Biochemist: The target is the response regulator MprA, from a PVC group bacterium, possibly just one domain of it. Its sequence is MPRILIIDDDETIRNVFQRFLTGKGFDVSVAPDGRKGLRVLDDEQVDLVVTDIMMPETDGLEVVMAIRGKGTDIPVIAMSGGMHAMPMDFLPMAKKFGACKVLYKPIELEDLLAAVQEAL

The starting binder, a nanobody, is QVQLVETGGGLVQPGGSLKLSCAASGSTYRLDLMGWYRQAPGKQRELVATMTYLGGSVSEDSVKGRFTISRDNAKNTVYLQMNSLKPEDTAVYYCNAFQFRSDIYQYWGQGTQVTVSS

This is the structural model for those sequences.
């Protein structure tokens, strides 16, 4: 049973995504910030991380860097806020940090599922 | 309102060193990424190196071991120490920054010329 870690400082997003993915047959852990998310990665066998980029203190790119610094190949899906035009250089740069995909909020639940299935 | 101003470019012989600086002004929020891109004549702009607010960094493979990115968050300034310079490093170097607020905002400097001539 694949285990997915959701890192987002918005409790509503954590609860909705956890309930949805659990209903699809995944094990789901949640964390409210990057530091606690990294602790979950130390304590549990996680198969995929979904992390918000726009978090206070430890942003999602810091989370990706920490995972890659451990030498693991755990795929990371980044979530980015905003409905405005995405700067053209951000996606290639986020992938350079090691994110395998970026999803733009608001995220449709079926798009989240597709991204999770593709990354696993 | 955010302005990025690069300094430190110039002409240098192969094997030499330069240190680029880029100071940001006009921002009321932290700059979550600060870094450097470069563009050689006739080529597309490419990432050189970038650094997160907490110090995580990535760099282009051809500059690893020769270029070191650093930043001083108290000064809103990013640096690029360039050692063992080669003619292929000749380019305009642009400071770049991102802010993670309600959206992702991107800013560019005007660029500084680095010329490595044999």
């Amino acid at each position: 049973m694949p285990r997915i870690l959701i890192i987002d400082d918005d409790e509503t997003i954590r609860n909705v995504f956890q309930r949805f993915l659990t209903g699809k047959g995944f094990d789901v852990s949640v964390a409210p910030d990057g530091r606690k998310g990294l602790r979950v990665l130390d304590d549990e066998q996680v198969d995929l991380v979904v992390t918000d980029i726009m978090m206070p203190e430890t942003d999602g790119l810091e989370v990706v860097m920490a995972i890659r610094g451990k030498g693991t190949d755990i795929p990371v899906i980044a979530m980015s806020g905003g409905m405005h035009a995405m700067p053209m250089d951000f996606l290639p740069m986020a992938k350079k940090f090691g994110a395998c995909k970026v999803l733009y909020k608001p995220i449709e639940l079926e798009d989240l599922l597709a991204a999770v299935q593709e990354a696993l | 309102q955010v302005q990025l101003v690069e300094t430190g470019g110039g002409l240098v012989q192969p094997g030499g060193s330069l240190k680029l600086s880029c100071a940001a002004s006009g921002s009321t929020y932290r700059l979550d990424l600060m870094g450097w891109y470069r563009q050689a004549p006739g080529k597309q702009r490419e990432l050189v190196a970038t650094m997160t607010y907490l110090g995580g960094s990535v760099s282009e493979d051809s500059v690893k071991g020769r270029f070191t990115i650093s930043r001083d968050n108290a000064k809103n300034t990013v640096y690029l120490q360039m050692n063992s310079l080669k003619p292929e490093d000749t380019a305009v170097y642009y400071c770049n920054a991102f802010q993670f607020r309600s959206d992702i905002y991107q800013y560019w400097g005007q660029g500084t010329q680095v010329t490595v001539s044999s």

Both chains are numbered sequentially. Where do they meet?

Structural biologist: At a hydrophobic patch including the target's Met54, Leu61, Phe90, Met93 and Phe97, bordered by acidic Asp59, Glu62 and Asp89. All structures and outcomes here are computed, not measured.

Biochemist: The binder's Gly56, in CDR2, grazes the target's Phe97. Imagine changing glycine 56 to aspartate. How would predicted affinity compare?

Structural biologist: It is far lower, with no reliable pose. The loop may need glycine's small size or backbone freedom.

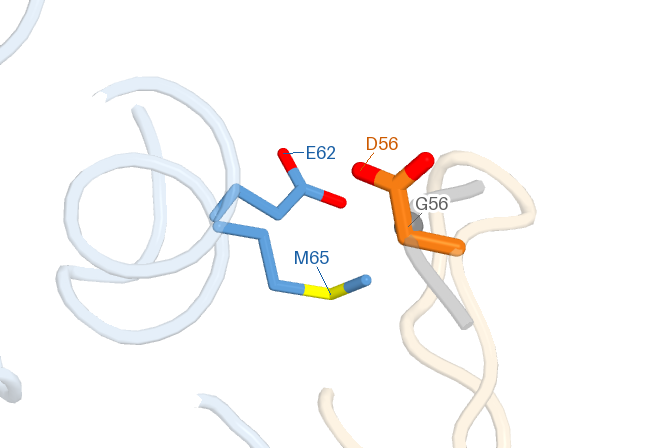
Glycine 56 to aspartate near Glu62 and Met65, with old side chains gray, new ones orange and target residues blue. The close-ups each come from a single predicted structure, whose polar contacts are dashed; the discussion ignores those that don't recur across predictions.

Biochemist: Leu33, in CDR1, rests against the target's Leu61, Met93 and Phe97. Does the modelled binder attach better after changing leucine 33 to phenylalanine?

Structural biologist: No, less well. The ring keeps those partners, but despite a new salt bridge elsewhere, the binder loses contacts with Asp59 and Glu62. Extra bulk probably displaces its neighbours.

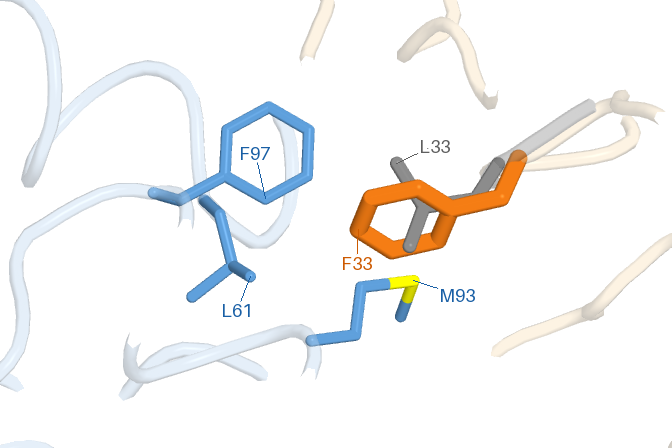
Leucine 33 to phenylalanine beside Leu61, Met93 and Phe97.

Biochemist: In CDR3, Ser102 brushes the target's Met54, Gly81 and Gly82, while Asp103 meets Gly82 and hydrogen-bonds to His84. Do serine 102 to tyrosine and aspartate 103 to leucine make a better predicted binder?

Structural biologist: It's about the same. Tyr102 skims Met54, and Leu103 lies against Ala85. The His84 hydrogen bonds seem dispensable, or other contacts compensate.

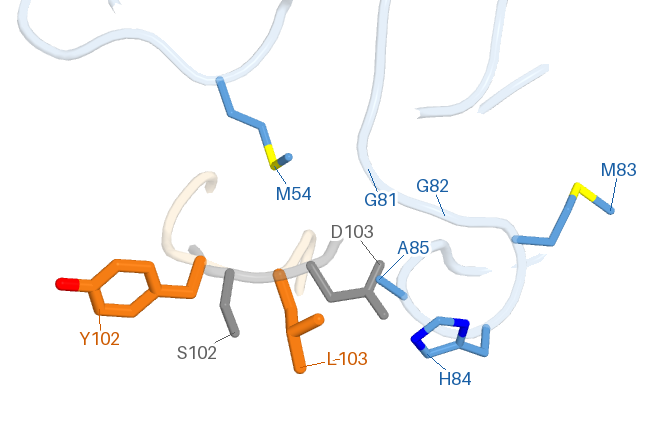
Serine 102 to tyrosine and aspartate 103 to leucine near Met54, His84 and Ala85.

Biochemist: Asp32, in CDR1, sits close to the target's Asp59. Would changing aspartate 32 to asparagine loosen the predicted grip?

Structural biologist: No, it tightens, making this the best design so far. Asn32 hydrogen-bonds to Asp59, and the binder's Arg30 moves its salt bridge from Asp59 to Glu57. The neutral amide probably relieves repulsion between two negative charges while keeping a similar shape.

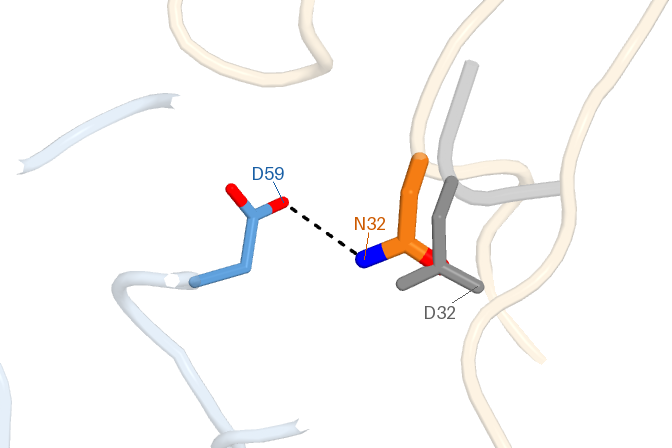
Aspartate 32 to asparagine beside Asp59.

Biochemist: So Asn32 stays. Phe100, in CDR3, contacts the target's Ile53, Met54, Asp59, Leu61 and Phe90. Where does phenylalanine 100 to isoleucine rank in predicted binding?

Structural biologist: Below the best design so far. Ile100 loses Leu61 while keeping the others, suggesting that the longer ring fills this hollow better.

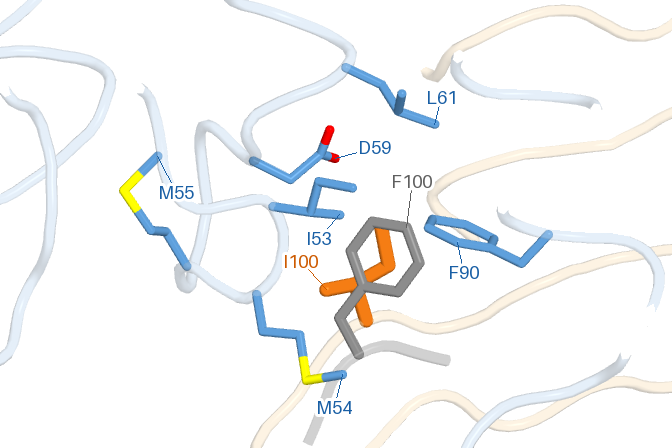
Phenylalanine 100 to isoleucine among Ile53, Met54, Leu61 and Phe90.

Biochemist: Val58, in CDR2, leans on the target's Lys96 and Phe97. Is binding predicted to be tighter with valine 58 to tryptophan?

Structural biologist: No, about as tight. Trp58 meets the same partners, so its extra bulk apparently finds room but adds little.

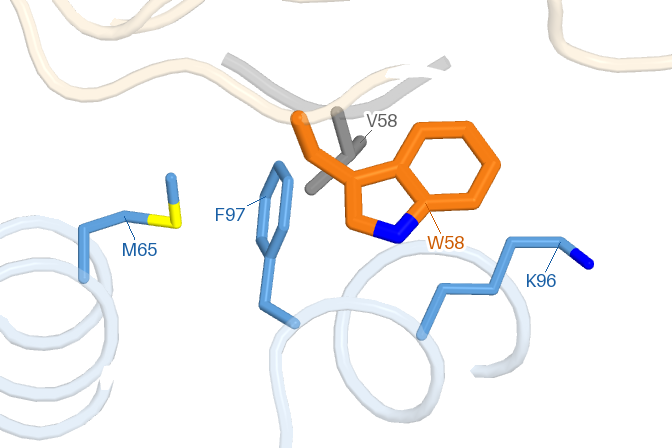
Valine 58 to tryptophan beside Lys96 and Phe97.

Biochemist: The binder's Arg101, like Ser102, only brushes the target's Met54. Suppose we change arginine 101 to glycine and serine 102 to proline. What happens to predicted affinity?

Structural biologist: It falls. Both still graze Met54, so contacts don't explain it. The pair may alter CDR3's preferred shape.

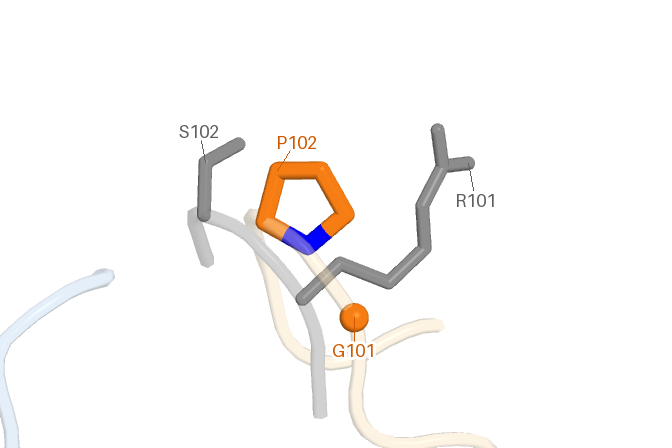
Arginine 101 to glycine and serine 102 to proline, with no target residue close enough to draw.

Biochemist: Ile104, in CDR3, touches the target's Met54, Pro87 and Phe90. Does combining arginine 101 to glycine with isoleucine 104 to proline improve modelled attachment?

Structural biologist: No, it's about as before, though the pose shifts. Gly101 makes a backbone hydrogen bond with Met54, and Pro104 meets Met54 and Met83. The binder's Phe98 loses Pro87, Asp89 and Met93, so gains and losses may cancel.

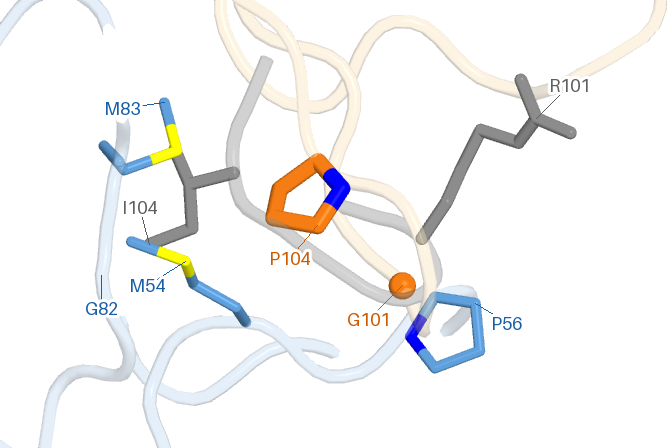
Arginine 101 to glycine and isoleucine 104 to proline near Met54 and Met83, with the old binder laid onto the new pose.

Biochemist: Arg101 remains, then, just reaching the target's Met54. Does arginine 101 to tyrosine give a better predicted binder?

Structural biologist: It's no different. Tyr101 finds no lasting contact, and arginine seems to contribute little in this version of the loop.

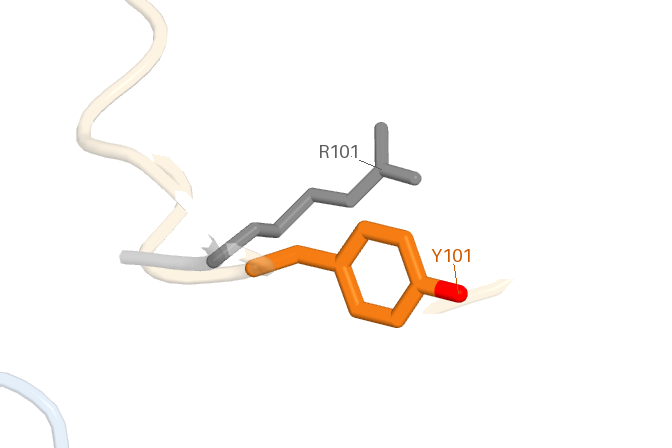
Arginine 101 to tyrosine, with no target residue close enough to draw.

Biochemist: Phe98, in CDR3, covers the target's Pro87, Asp89, Phe90 and Met93, and Phe100 occupies the hollow by Leu61. Would phenylalanine 98 to asparagine with phenylalanine 100 to leucine cost predicted grip?

Structural biologist: Yes, a great deal, and no dependable pose emerges. Removing both rings probably strips away too much hydrophobic packing, though neither replacement can be singled out.

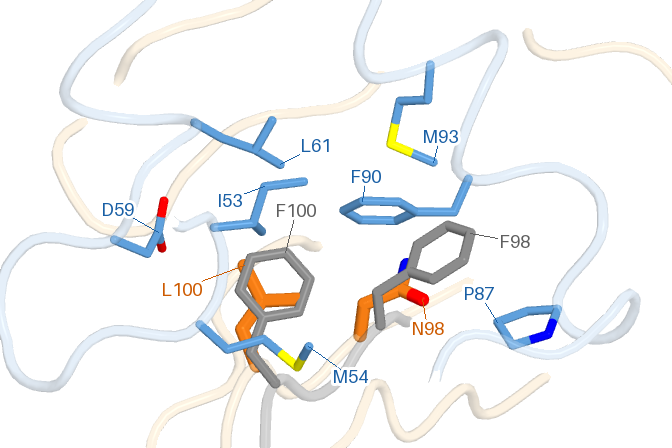
Phenylalanine 98 to asparagine and phenylalanine 100 to leucine near Leu61, Phe90 and Met93.

Biochemist: In CDR2, Val58 contacts the target's Lys96 and Phe97, and Ser59 skims Lys96. How do valine 58 to glycine and serine 59 to proline rank in the predictions?

Structural biologist: Below the best design so far. Neither new residue keeps a stable contact. Lost valine packing could be responsible, as could proline distorting the backbone.

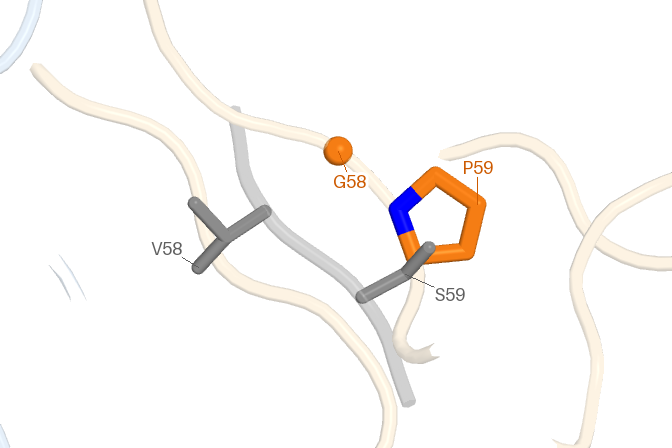
Valine 58 to glycine and serine 59 to proline, with the old binder laid onto the new pose and no target residue close enough to draw.

Biochemist: The binder's Gly56 lies lightly against the target's Met65 and Phe97. Does glycine 56 to leucine tighten predicted binding?

Structural biologist: No, it weakens it greatly. Leu56 reaches Glu62 and Met65, but the binder's Arg30 loses its salt bridge. Both an acidic and a hydrophobic side chain fare badly here, which suggests a problem of space or backbone geometry.

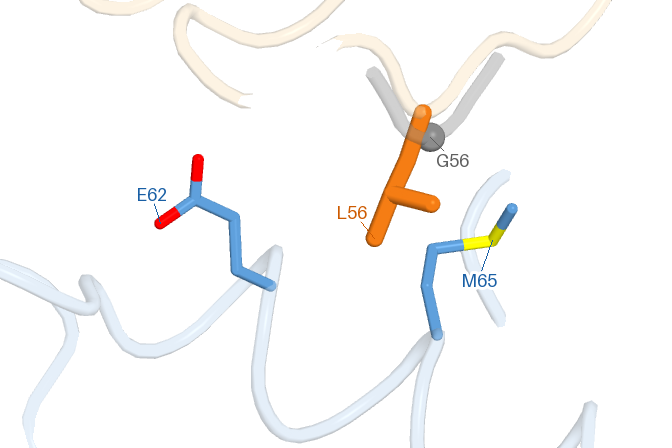
Glycine 56 to leucine beside Glu62 and Met65.

Biochemist: Tyr53, in CDR2, hardly reaches the target's Glu62. Picture tyrosine 53 to phenylalanine. How does computed affinity compare?

Structural biologist: It is roughly unchanged. Phe53 grazes Glu62 too, and Arg30's salt bridge to Glu57 disappears. Neither the hydroxyl nor that bridge appears essential.

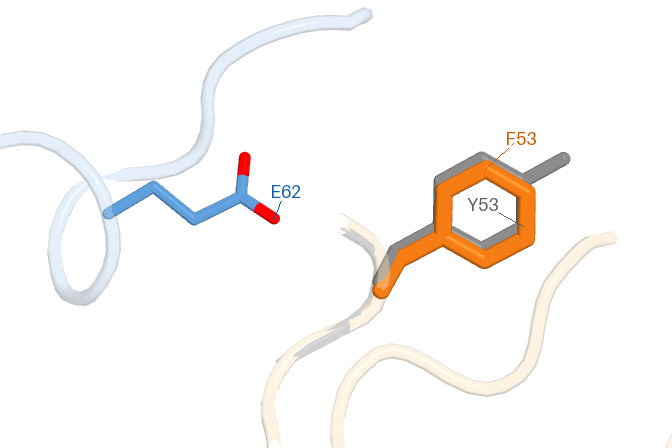
Tyrosine 53 to phenylalanine near Glu62.

Biochemist: Thr52, also in CDR2, sits against the target's Glu62 and Phe97. Is attachment expected to improve after threonine 52 to asparagine?

Structural biologist: No, it worsens. Asn52 keeps Glu62 but loses Phe97. The binder's Leu33 leaves Leu61, and Leu54 loses its backbone hydrogen bond to Glu62, which now pairs with Arg30. Threonine's compact, partly nonpolar shape probably suits this boundary between acidic and hydrophobic surfaces.

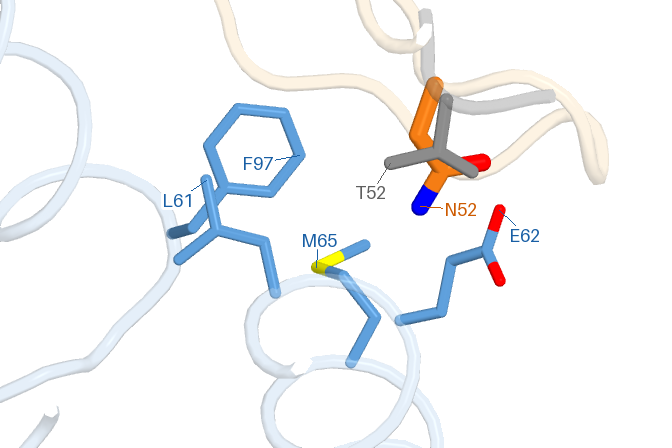
Threonine 52 to asparagine near Leu61, Glu62 and Phe97.

Biochemist: The binder's Ser57 brushes the target's Met65 and Phe97, and Ser59 brushes Lys96. Do serine 57 to aspartate and serine 59 to glycine yield a better predicted binder?

Structural biologist: It's much the same. Asp57 skims Met65 and Gly59 skims Lys96, so both positions seem peripheral.

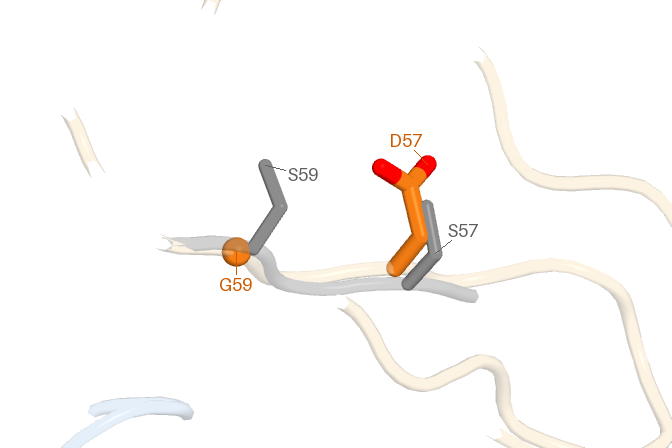
Serine 57 to aspartate and serine 59 to glycine, with no target residue close enough to draw.

Biochemist: Phe98 spans the target's Pro87, Asp89, Phe90 and Met93, while Asp103 now meets Gly82 and hydrogen-bonds to Met83's backbone. Would phenylalanine 98 to lysine with aspartate 103 to glutamate loosen the modelled grip?

Structural biologist: No, it holds about steady. Lys98 keeps only Pro87, and Glu103 hydrogen-bonds to His84. In the binder's framework, Tyr37 gains a hydrogen bond to Asp89 and Leu47 reaches Met93, possibly offsetting the lost ring and other lost contacts.

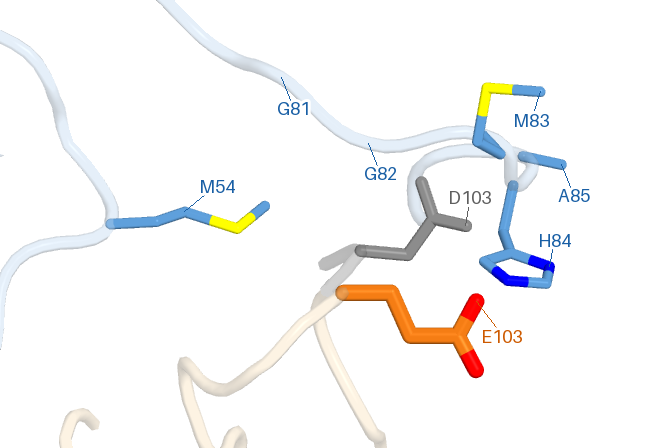
Aspartate 103 to glutamate near Gly82, Met83 and His84.

Biochemist: Ser102 grazes the target's Met54, Gly81 and Gly82, and Ile104 contacts Met54, Pro87 and Phe90. Where do serine 102 to proline and isoleucine 104 to proline rank in predicted binding?

Structural biologist: Above the best design so far, so both stay. Pro102 has no lasting contact and Pro104 keeps only Met54. Although some other CDR3 contacts go, Arg101 now forms a salt bridge with the target's Asp9 and a hydrogen bond to Met54's backbone. The prolines may restrain the loop and position that arginine. Neither helped when paired with Gly101, which fits that idea without isolating either.

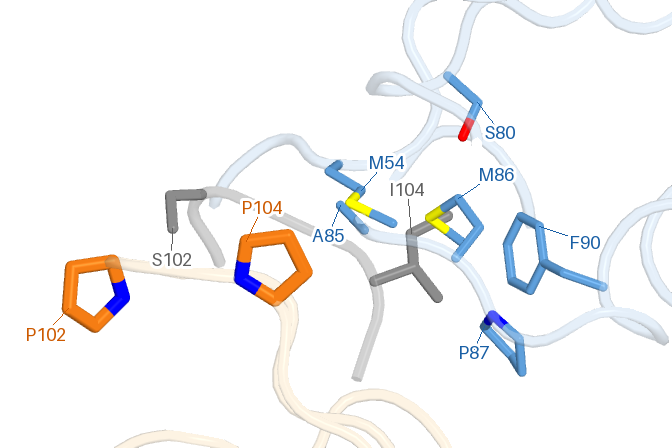
Serine 102 to proline and isoleucine 104 to proline near Met54, Pro87 and Phe90.

Biochemist: Which design is best overall?

Structural biologist: The one carrying Asn32, Pro102 and Pro104. It is predicted to bind far better than the start, with moderate confidence in its interface. Its sequence is QVQLVETGGGLVQPGGSLKLSCAASGSTYRLNLMGWYRQAPGKQRELVATMTYLGGSVSEDSVKGRFTISRDNAKNTVYLQMNSLKPEDTAVYYCNAFQFRPDPYQYWGQGTQVTVSS

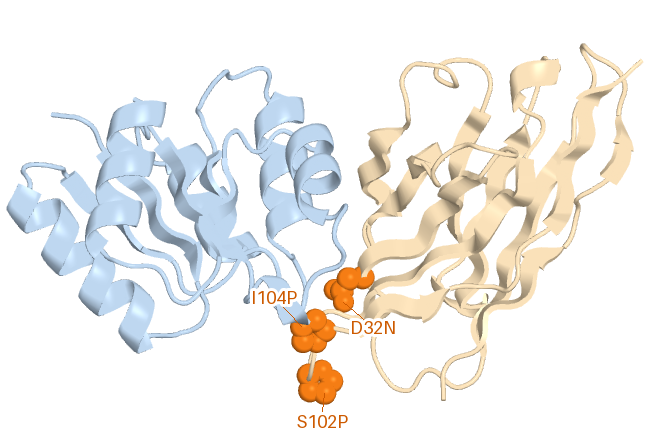
The final complex, with the target pale blue, the binder pale orange and side chains that differ from the start as orange spheres.

Biochemist: What does this target want from a binder?

Structural biologist: The predictions favor well-fitted hydrophobic packing: the binder's Leu33, Thr50, Thr52 and Val58 around the target's Phe97, and an aromatic ring at position 100 against Ile53, Met54 and Phe90. Position 58 accepts a larger hydrophobic residue, and Phe98 is replaceable in at least one combination.

Along the acidic rim, they favor neutral asparagine at 32, the Leu54 backbone bond to Glu62, and Arg101 reaching Asp9 from a loop with both prolines. Asn32's hydrogen bond does not persist in the final model, so removing the charge may be what counts.

They disfavor negative charge beside the target's Asp59 and, in the binder, extra bulk at 33, asparagine at 52 and glycine at 58 with proline at 59. The heaviest predicted losses come from replacing Gly56 or removing the Phe98 and Phe100 rings together.